Minibinder mutants against A-type ATP synthase subunit E

The target was A-type ATP synthase subunit E from Methanococcus maripaludis.

Target sequence: MGAEKITSKIVEDANKNAEKILAEALNEKEAILTEAKEEASKKEQAIAKKGEKDAEMTKNRILAEARLSAKKKLLEEREKTIQLTLEKLEEDLVKLPQKEDYKDILLKLIISGVYSVGGGELELLLNKKDFELIDDSTLWALEKEMEDRLKKVTVLKKGEAKSIIGGCIIKTADQTKVSDNSLEATFERNLDSVRAKIAEMLF

Starting binder sequence: SDIPSADFMIILAKMFLEMQKEDVEATKKELEEAKDDGDDDDVEVIEALLEEQEAAVERGEKILEEMIEEAKEAEQ

Predicted structure:
Amino acid sequence: MGAEKITSKIVEDANKNAEKILAEALNEKEAILTEAKEEASKKEQAIAKKGEKDAEMTKNRILAEARLSAKKKLLEEREKTIQLTLEKLEEDLVKLPQKEDYKDILLKLIISGVYSVGGGELELLLNKKDFELIDDSTLWALEKEMEDRLKKVTVLKKGEAKSIIGGCIIKTADQTKVSDNSLEATFERNLDSVRAKIAEMLF
Amino acid sequence: SDIPSADFMIILAKMFLEMQKEDVEATKKELEEAKDDGDDDDVEVIEALLEEQEAAVERGEKILEEMIEEAKEAEQ
Repeated sequence: MGAEKITSKIVEDANKNAEKILAEALNEKEAILTEAKEEASKKEQAIAKKGEKDAEMTKNRILAEARLSAKKKLLEEREKTIQLTLEKLEEDLVKLPQKEDYKDILLKLIISGVYSVGGGELELLLNKKDFELIDDSTLWALEKEMEDRLKKVTVLKKGEAKSIIGGCIIKTADQTKVSDNSLEATFERNLDSVRAKIAEMLF
Repeated sequence: SDIPSADFMIILAKMFLEMQKEDVEATKKELEEAKDDGDDDDVEVIEALLEEQEAAVERGEKILEEMIEEAKEAEQ
């Protein structure tokens, strides 16, 4: 082999080795870039996913707060409506004695009042108009019914006319016991039941 | 011990139902006025109110019937 062939072989081997080094460097560069792109993509997806979760949590919190606020406001308006209705019914008690059913209610209030004081010699207090509604025959029948129920002679003496909307006040003759079954007092004693019924009828 | 309370509650419920029916009639008049004025937004609001009031009247009538029936059973 001549000196030119030896020199040519040395240069060819050097170029071949240089190409190998460049190819390995290019492969390593591509591997580094691919890994960096994959890591960047994973970070981007993680940020996007976290943002979506955070937004949904914020949305759900805002909706929950709005629902709670709306419920509280609804309950407040219901309480106001119930209270206004109670005040209106109390003002309208003056109309109750004009109702067709009133005489029966008045008789039952008298019976309840007699039970409350235990019978005996009693004073019956009504408004002026209601004394016309309870004639002597009705009163006598009531006395006999109460005597039978209580096993005690019961006398209802008409007292002075009272300035009450309606109903009755019953006192024992010795004035030691009093039952106030006026419409005003009866309404006040039943206020919780009236309120509950109003709420049921409205809502 | 409170049979008088049941009858008292029934007459109060009747009075309240009358008030509710009066409110329905007043709202119907308000609806006619809003329609005559051509105020479509007011018409929608008043129609919604009227629907609620009529539902309350229907509920009140059912409750009153139940109260009356319960009072009849207590007297037997």

All structures and binding outcomes here were computed rather than measured.

1. The first mutant put serine in place of the binder's Asp7, leucine in place of Ile11 and proline in place of Glu54. Asp7 had formed a salt bridge with target Lys108, Ile11 had touched target Leu96, Lys99 and Ile105, and Glu54 had no steady partner. The predicted effect was slightly unfavorable, so the start remained the running best. Leu11 kept the same neighbors, while Ser7 hydrogen-bonded to the lysine. The lost bridge or a proline straining the second helix may have been responsible.

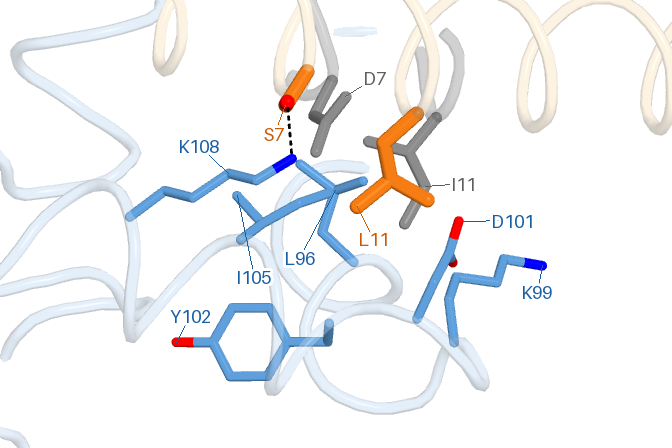
Leu11 and Ser7 near target Leu96, Ile105 and Lys108, with old side chains gray, new ones orange and target residues blue. Throughout, dashed lines are the polar contacts of just the one model drawn; the text follows the consensus of the predictions, so the two can differ.

2. Glycine went in place of Pro4, glutamate in place of Ser5 and glycine in place of Ile11. Pro4 had rested on target Lys108, Ser5 had grazed target Asn190, and Ile11 had lain against target Leu96, Lys99 and Ile105. The modelled hold was firmer, making this the running best. Glu5 paired with target Arg189, Gly11 made little contact, and binder Phe8 reached target Leu93. Less bulk may have let the first helix settle, though no mutation was isolated.

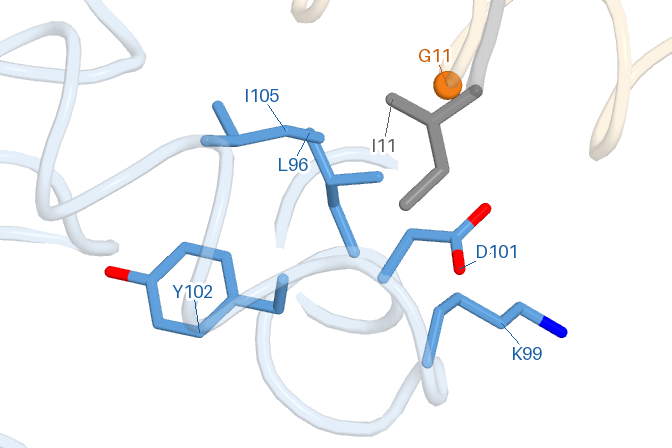
Glycine in place of Ile11, near target Leu96, Lys99 and Ile105.

3. Valine went in place of Met15, which had touched target Leu89, Asp92 and Leu96. Predicted binding was indistinguishable from that of the running best, which stood. Val15 kept those partners and added target Lys95, so a shorter hydrophobic side chain apparently sufficed.

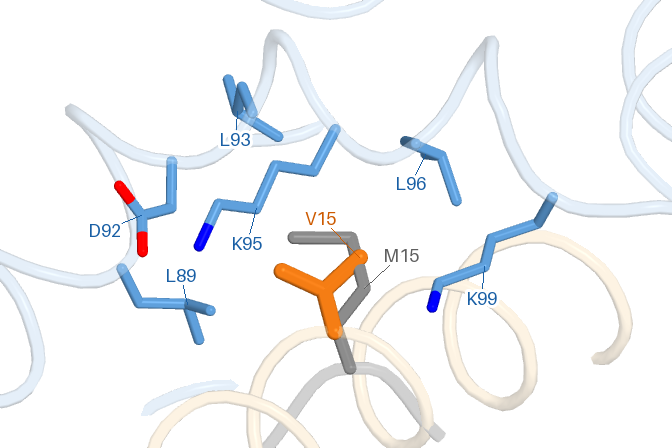
Valine in place of Met15, near target Leu89, Asp92 and Leu96.

4. Isoleucine went in place of Arg59, which had hydrogen-bonded to the target's Leu202 backbone and touched its Phe203. Predicted affinity stayed level, and the mutation was dropped. Ile59 only brushed target Glu200, suggesting that the arginine's contacts were dispensable.

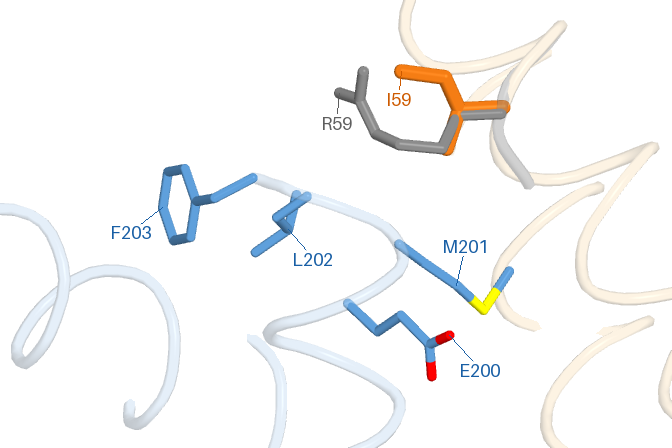
Isoleucine in place of Arg59, near target Glu200, Leu202 and Phe203.

5. This mutant carried arginine in place of Met15, tryptophan in place of Arg59 and phenylalanine in place of Gly60. The old residues had met the target around Leu89, at Leu202 and Phe203, and faintly at Met201, respectively. It was predicted to be a far weaker binder and was discarded. It could not be placed reliably, so no contacts explained the result. Charge among the target's leucines or crowding near its Met201 were possible causes.

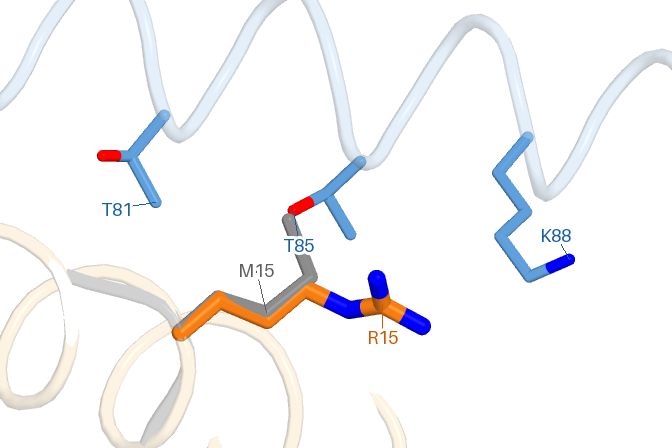
Arginine in place of Met15, with target Thr81, Thr85 and Lys88, the old binder overlaid on the new pose.

6. Alanine went in place of Leu12, isoleucine in place of Met19 and alanine in place of Glu65. Leu12 had touched target Leu89, Phe187 and Val194, Met19 had met target Lys88, and Glu65 had no regular contact. Computed binding deteriorated sharply, and the running best stood. The binder shifted: Ala12 kept only target Leu89, and Ile19 met target Thr81, Leu84 and Thr85. Losing a hydrophobic anchor at position 12 was a plausible cause, though untested alone.

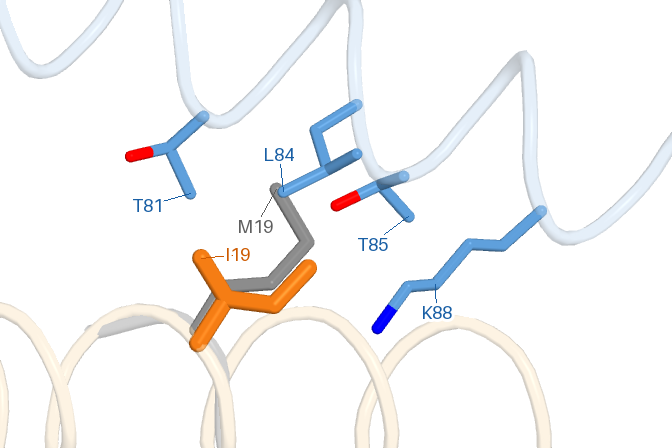
Isoleucine in place of Met19, near target Thr81, Leu84 and Thr85, the old binder overlaid on the new pose.

7. Glutamine went in place of Phe8, which had nestled among target Leu93, Leu96, Leu183, Thr186 and Phe187. The prediction was unfavorable, and Phe8 stayed. Gln8 hydrogen-bonded to the target's Leu183 backbone but lost its Leu93, Leu96 and Phe187. A polar amide probably filled this largely hydrophobic pocket poorly.

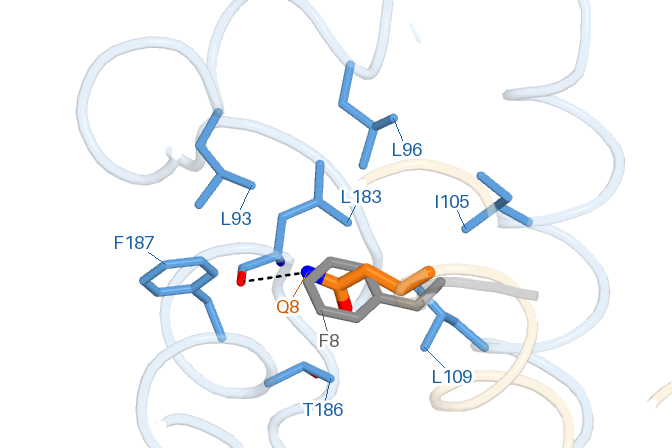
Glutamine in place of Phe8, near target Leu183, Thr186 and Phe187.

8. Glutamine went in place of Lys14, the salt-bridge partner of target Asp101. The modelled hold was neither firmer nor looser, and Lys14 stayed. Gln14 leaned on target Lys99, which lost its bridge to binder Glu18. Both bridges seemed to contribute little.

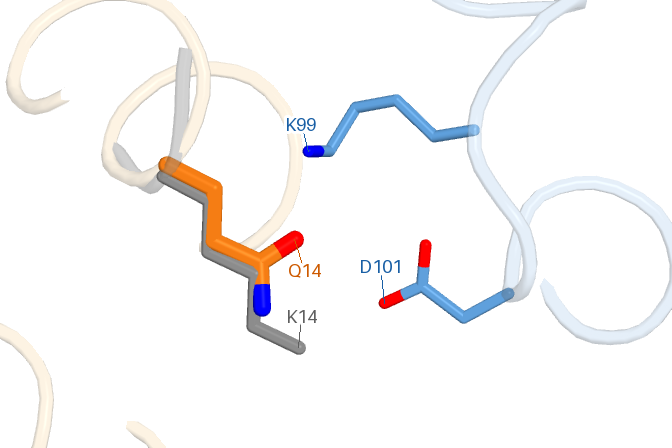
Glutamine in place of Lys14, near target Lys99 and Asp101.

9. Leucine went in place of Phe8, in the pocket around target Leu93 and Phe187. Predicted binding was inferior, and the running best stood. Leu8 touched only target Thr186, and binder Leu12 lost target Val194, as it had with Gln8. The pocket apparently needed the ring's size and shape as well as hydrophobicity.

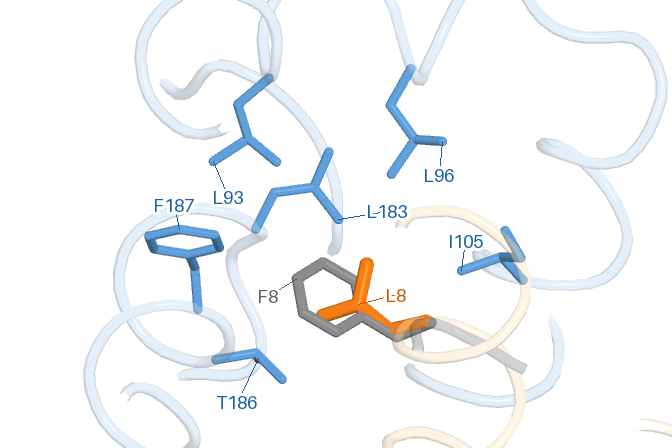
Leucine in place of Phe8, with target Leu93, Thr186 and Phe187.

10. Histidine went in place of Leu17, which had skimmed target Met201. Predicted affinity was about equal, and the mutation was dropped. His17 made similarly faint contact, probably lying too far toward the edge to matter.

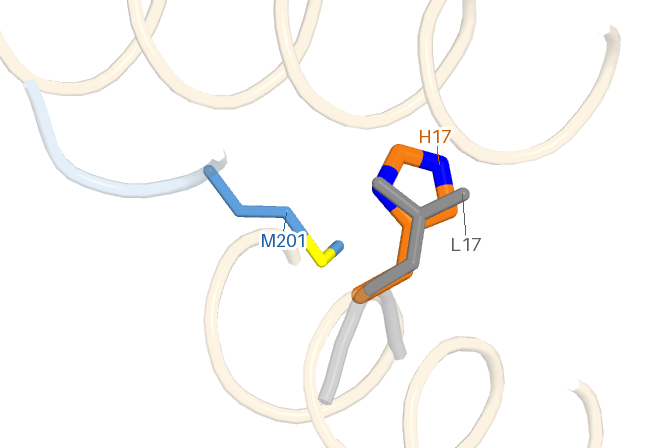
Histidine in place of Leu17, near target Met201.

11. Aspartate went in place of Gly4, phenylalanine in place of Asp7 and threonine in place of Gly11. Gly4 had grazed target Lys108 and Leu109, Asp7 had paired with that lysine, and Gly11 had grazed target Leu96 and Ile105. The mutant was expected to bind more weakly and was discarded. Asp4 met target Lys108 and Ser112, Phe7 covered target Asp104, Ile105 and Lys108, and Thr11 pressed on target Leu96 and Ile105. Binder Phe8 lost target Leu93 and Leu96, suggesting that the combined bulk partly unseated it.

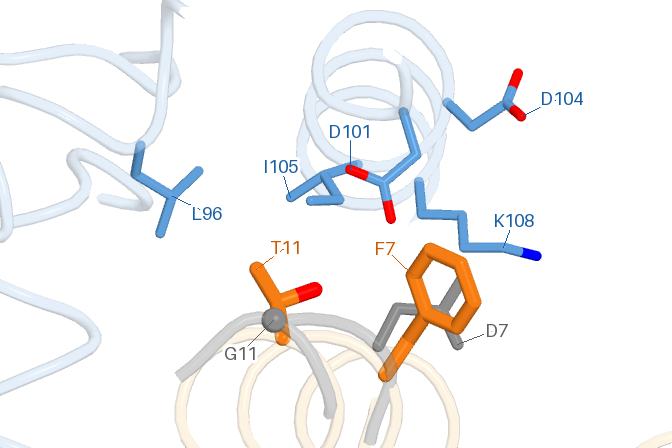
Phenylalanine in place of Asp7 and threonine in place of Gly11, near target Leu96, Ile105 and Lys108.

12. Valine went in place of Gly11, beside target Leu96 and Ile105, and aspartate in place of Glu18, which had paired with target Lys99. Computed binding slipped slightly, and neither was kept. Asp18 preserved the bridge, and Val11 contacted all three target residues. This fitted a preference for glycine at position 11, though the shorter acid could have contributed.

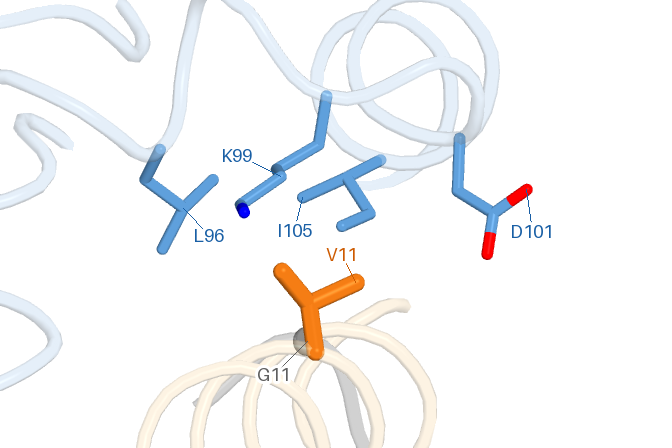
Valine in place of Gly11, near target Leu96, Lys99 and Ile105.

13. Aspartate went in place of Ile3, isoleucine in place of Met9 and arginine in place of Met19. Ile3 had touched target Lys108, Ile111, Ser112 and Tyr115, Met9 target Ser193 and Val194, and Met19 target Lys88. The predicted effect was neutral, and none was kept. Asp3 and Ile9 made only glancing contact, while Arg19 bridged to target Asp92 near the like-charged target Lys95. The lost packing was perhaps minor, or offset by the bridge.

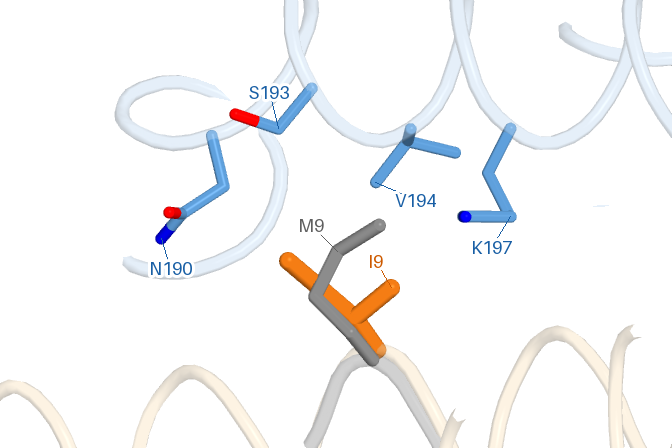
Isoleucine in place of Met9, near target Asn190, Ser193 and Val194.

14. Tyrosine went in place of Gln20, methionine in place of Ala56 and aspartate in place of Met67. Gln20 and Ala56 had brushed target Met201 and Leu202, and Met67 had lain along target Lys197. The modelled hold was about as firm, and the running best stood. Tyr20 stayed marginal, Met56 engaged target Met201 and Leu202, and Asp67 paired with the lysine. The contacts did not explain why no gain followed.

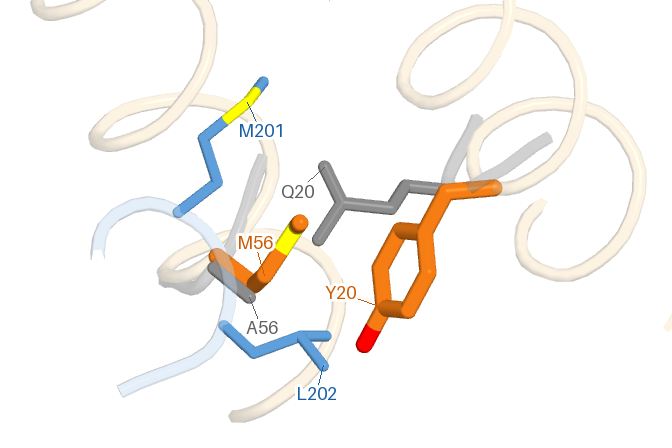
Methionine in place of Ala56 and tyrosine in place of Gln20, near target Met201 and Leu202.

15. Alanine went in place of Asp7, the salt-bridge partner of target Lys108. Predicted binding was slightly superior, and this became the running best. Ala7 sat against target Ile105 and Lys108, and the backbone of binder Gly4 hydrogen-bonded to target Ser112. A small, helix-favoring residue probably allowed a closer fit.

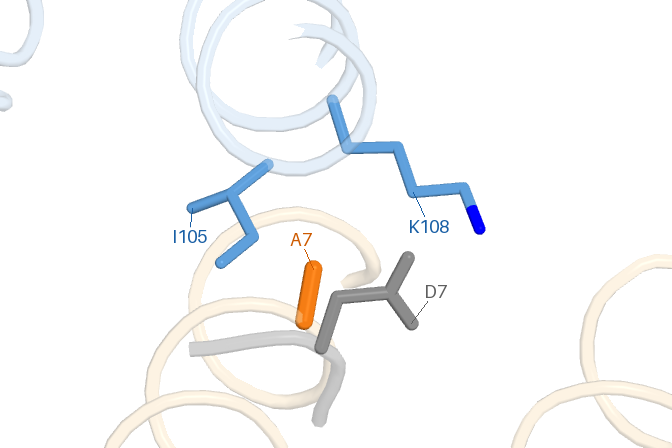
Alanine in place of Asp7, near target Ile105 and Lys108.

16. Aspartate went in place of Ile3, which had touched target Lys108, and methionine in place of Lys14, which had paired with target Asp101. Predicted affinity stayed level, and neither was kept. Both new residues scarcely reached those partners, again suggesting tolerant positions.

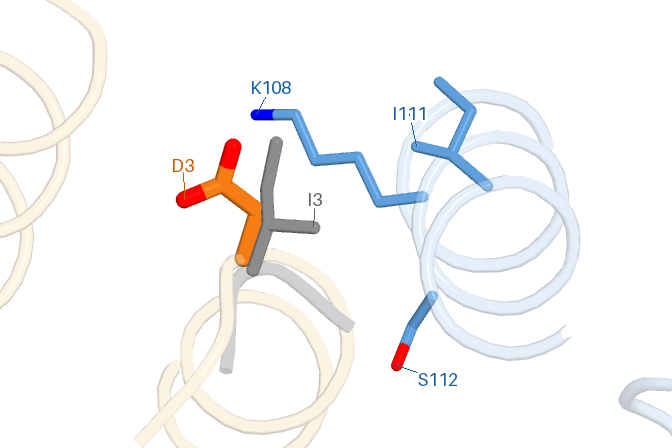
Aspartate in place of Ile3, near target Lys108, Ile111 and Ser112.

17. Asparagine went in place of Asp2, a loop residue hydrogen-bonded to target Ser112, and alanine in place of Phe16, which had touched target Thr85, Leu89, Ile198, Met201 and Leu202. The mutant was expected to bind much like the running best, which stood. Asn2 lost the bond, and Ala16 kept only target Leu89 and Met201. The ring appeared dispensable despite its broad contact.

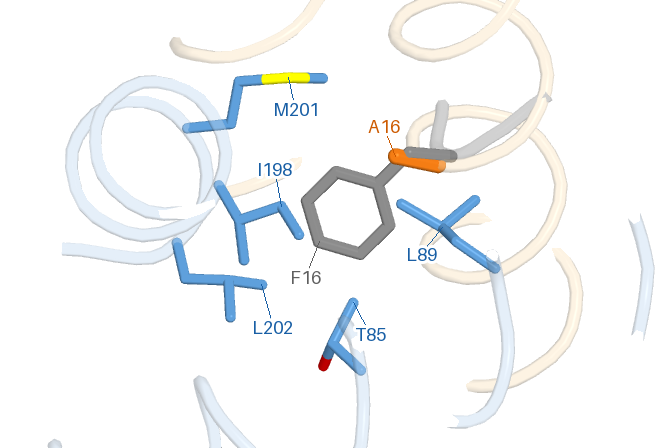
Alanine in place of Phe16, near target Leu89, Ile198 and Met201.

18. Leucine went in place of Phe16, which had reached from target Thr85 across to target Leu202, and serine in place of Gly60, which had grazed target Met201. Computed binding improved, and both entered the running best. Leu16 lay against target Ile198 and Met201, while Ser60 touched that methionine and hydrogen-bonded to its backbone. The new bond, a steadier second helix or a neater leucine fit could each have helped.

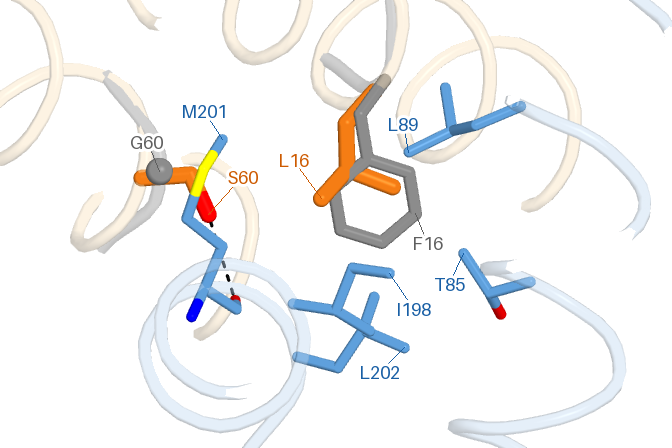
Leucine in place of Phe16 and serine in place of Gly60, near target Ile198 and Met201.

The best design overall combined the mutations of mutants 2, 15 and 18, and was predicted to bind far better than the start, with a confidently modelled interface.

Final binder sequence: SDIGEAAFMIGLAKMLLEMQKEDVEATKKELEEAKDDGDDDDVEVIEALLEEQEAAVERSEKILEEMIEEAKEAEQ

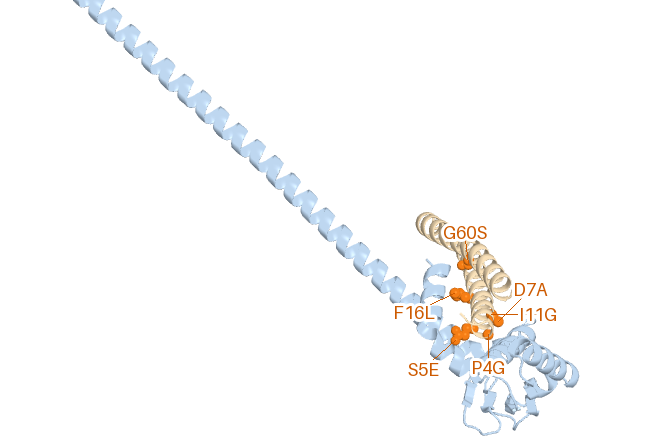
The final complex, with the target pale blue, the binder pale orange and side chains that differ from the start as orange spheres.

The predictions favored an interface carried by the binder's first helix, with phenylalanine at position 8 filling the pocket of target Leu93, Leu96, Leu183, Thr186 and Phe187. Binder Leu12, against target Phe187 and Val194, was probably another anchor, and position 15 accepted either methionine or valine. Alanine was slightly favored at position 7. Gly4, Glu5 and Gly11 were favored as a group, as were Leu16 and Ser60 beside target Met201. Binder positions 3, 14, 17 and 59 tolerated change, and additional contacts did not reliably raise predicted affinity.

The predictions argued most directly against a smaller or polar residue at position 8. On evidence from combined mutations only, they also disfavored bulk at positions 7 and 11, alanine at 12, proline within the second helix, and arginine at 15 together with large aromatics at 59 and 60.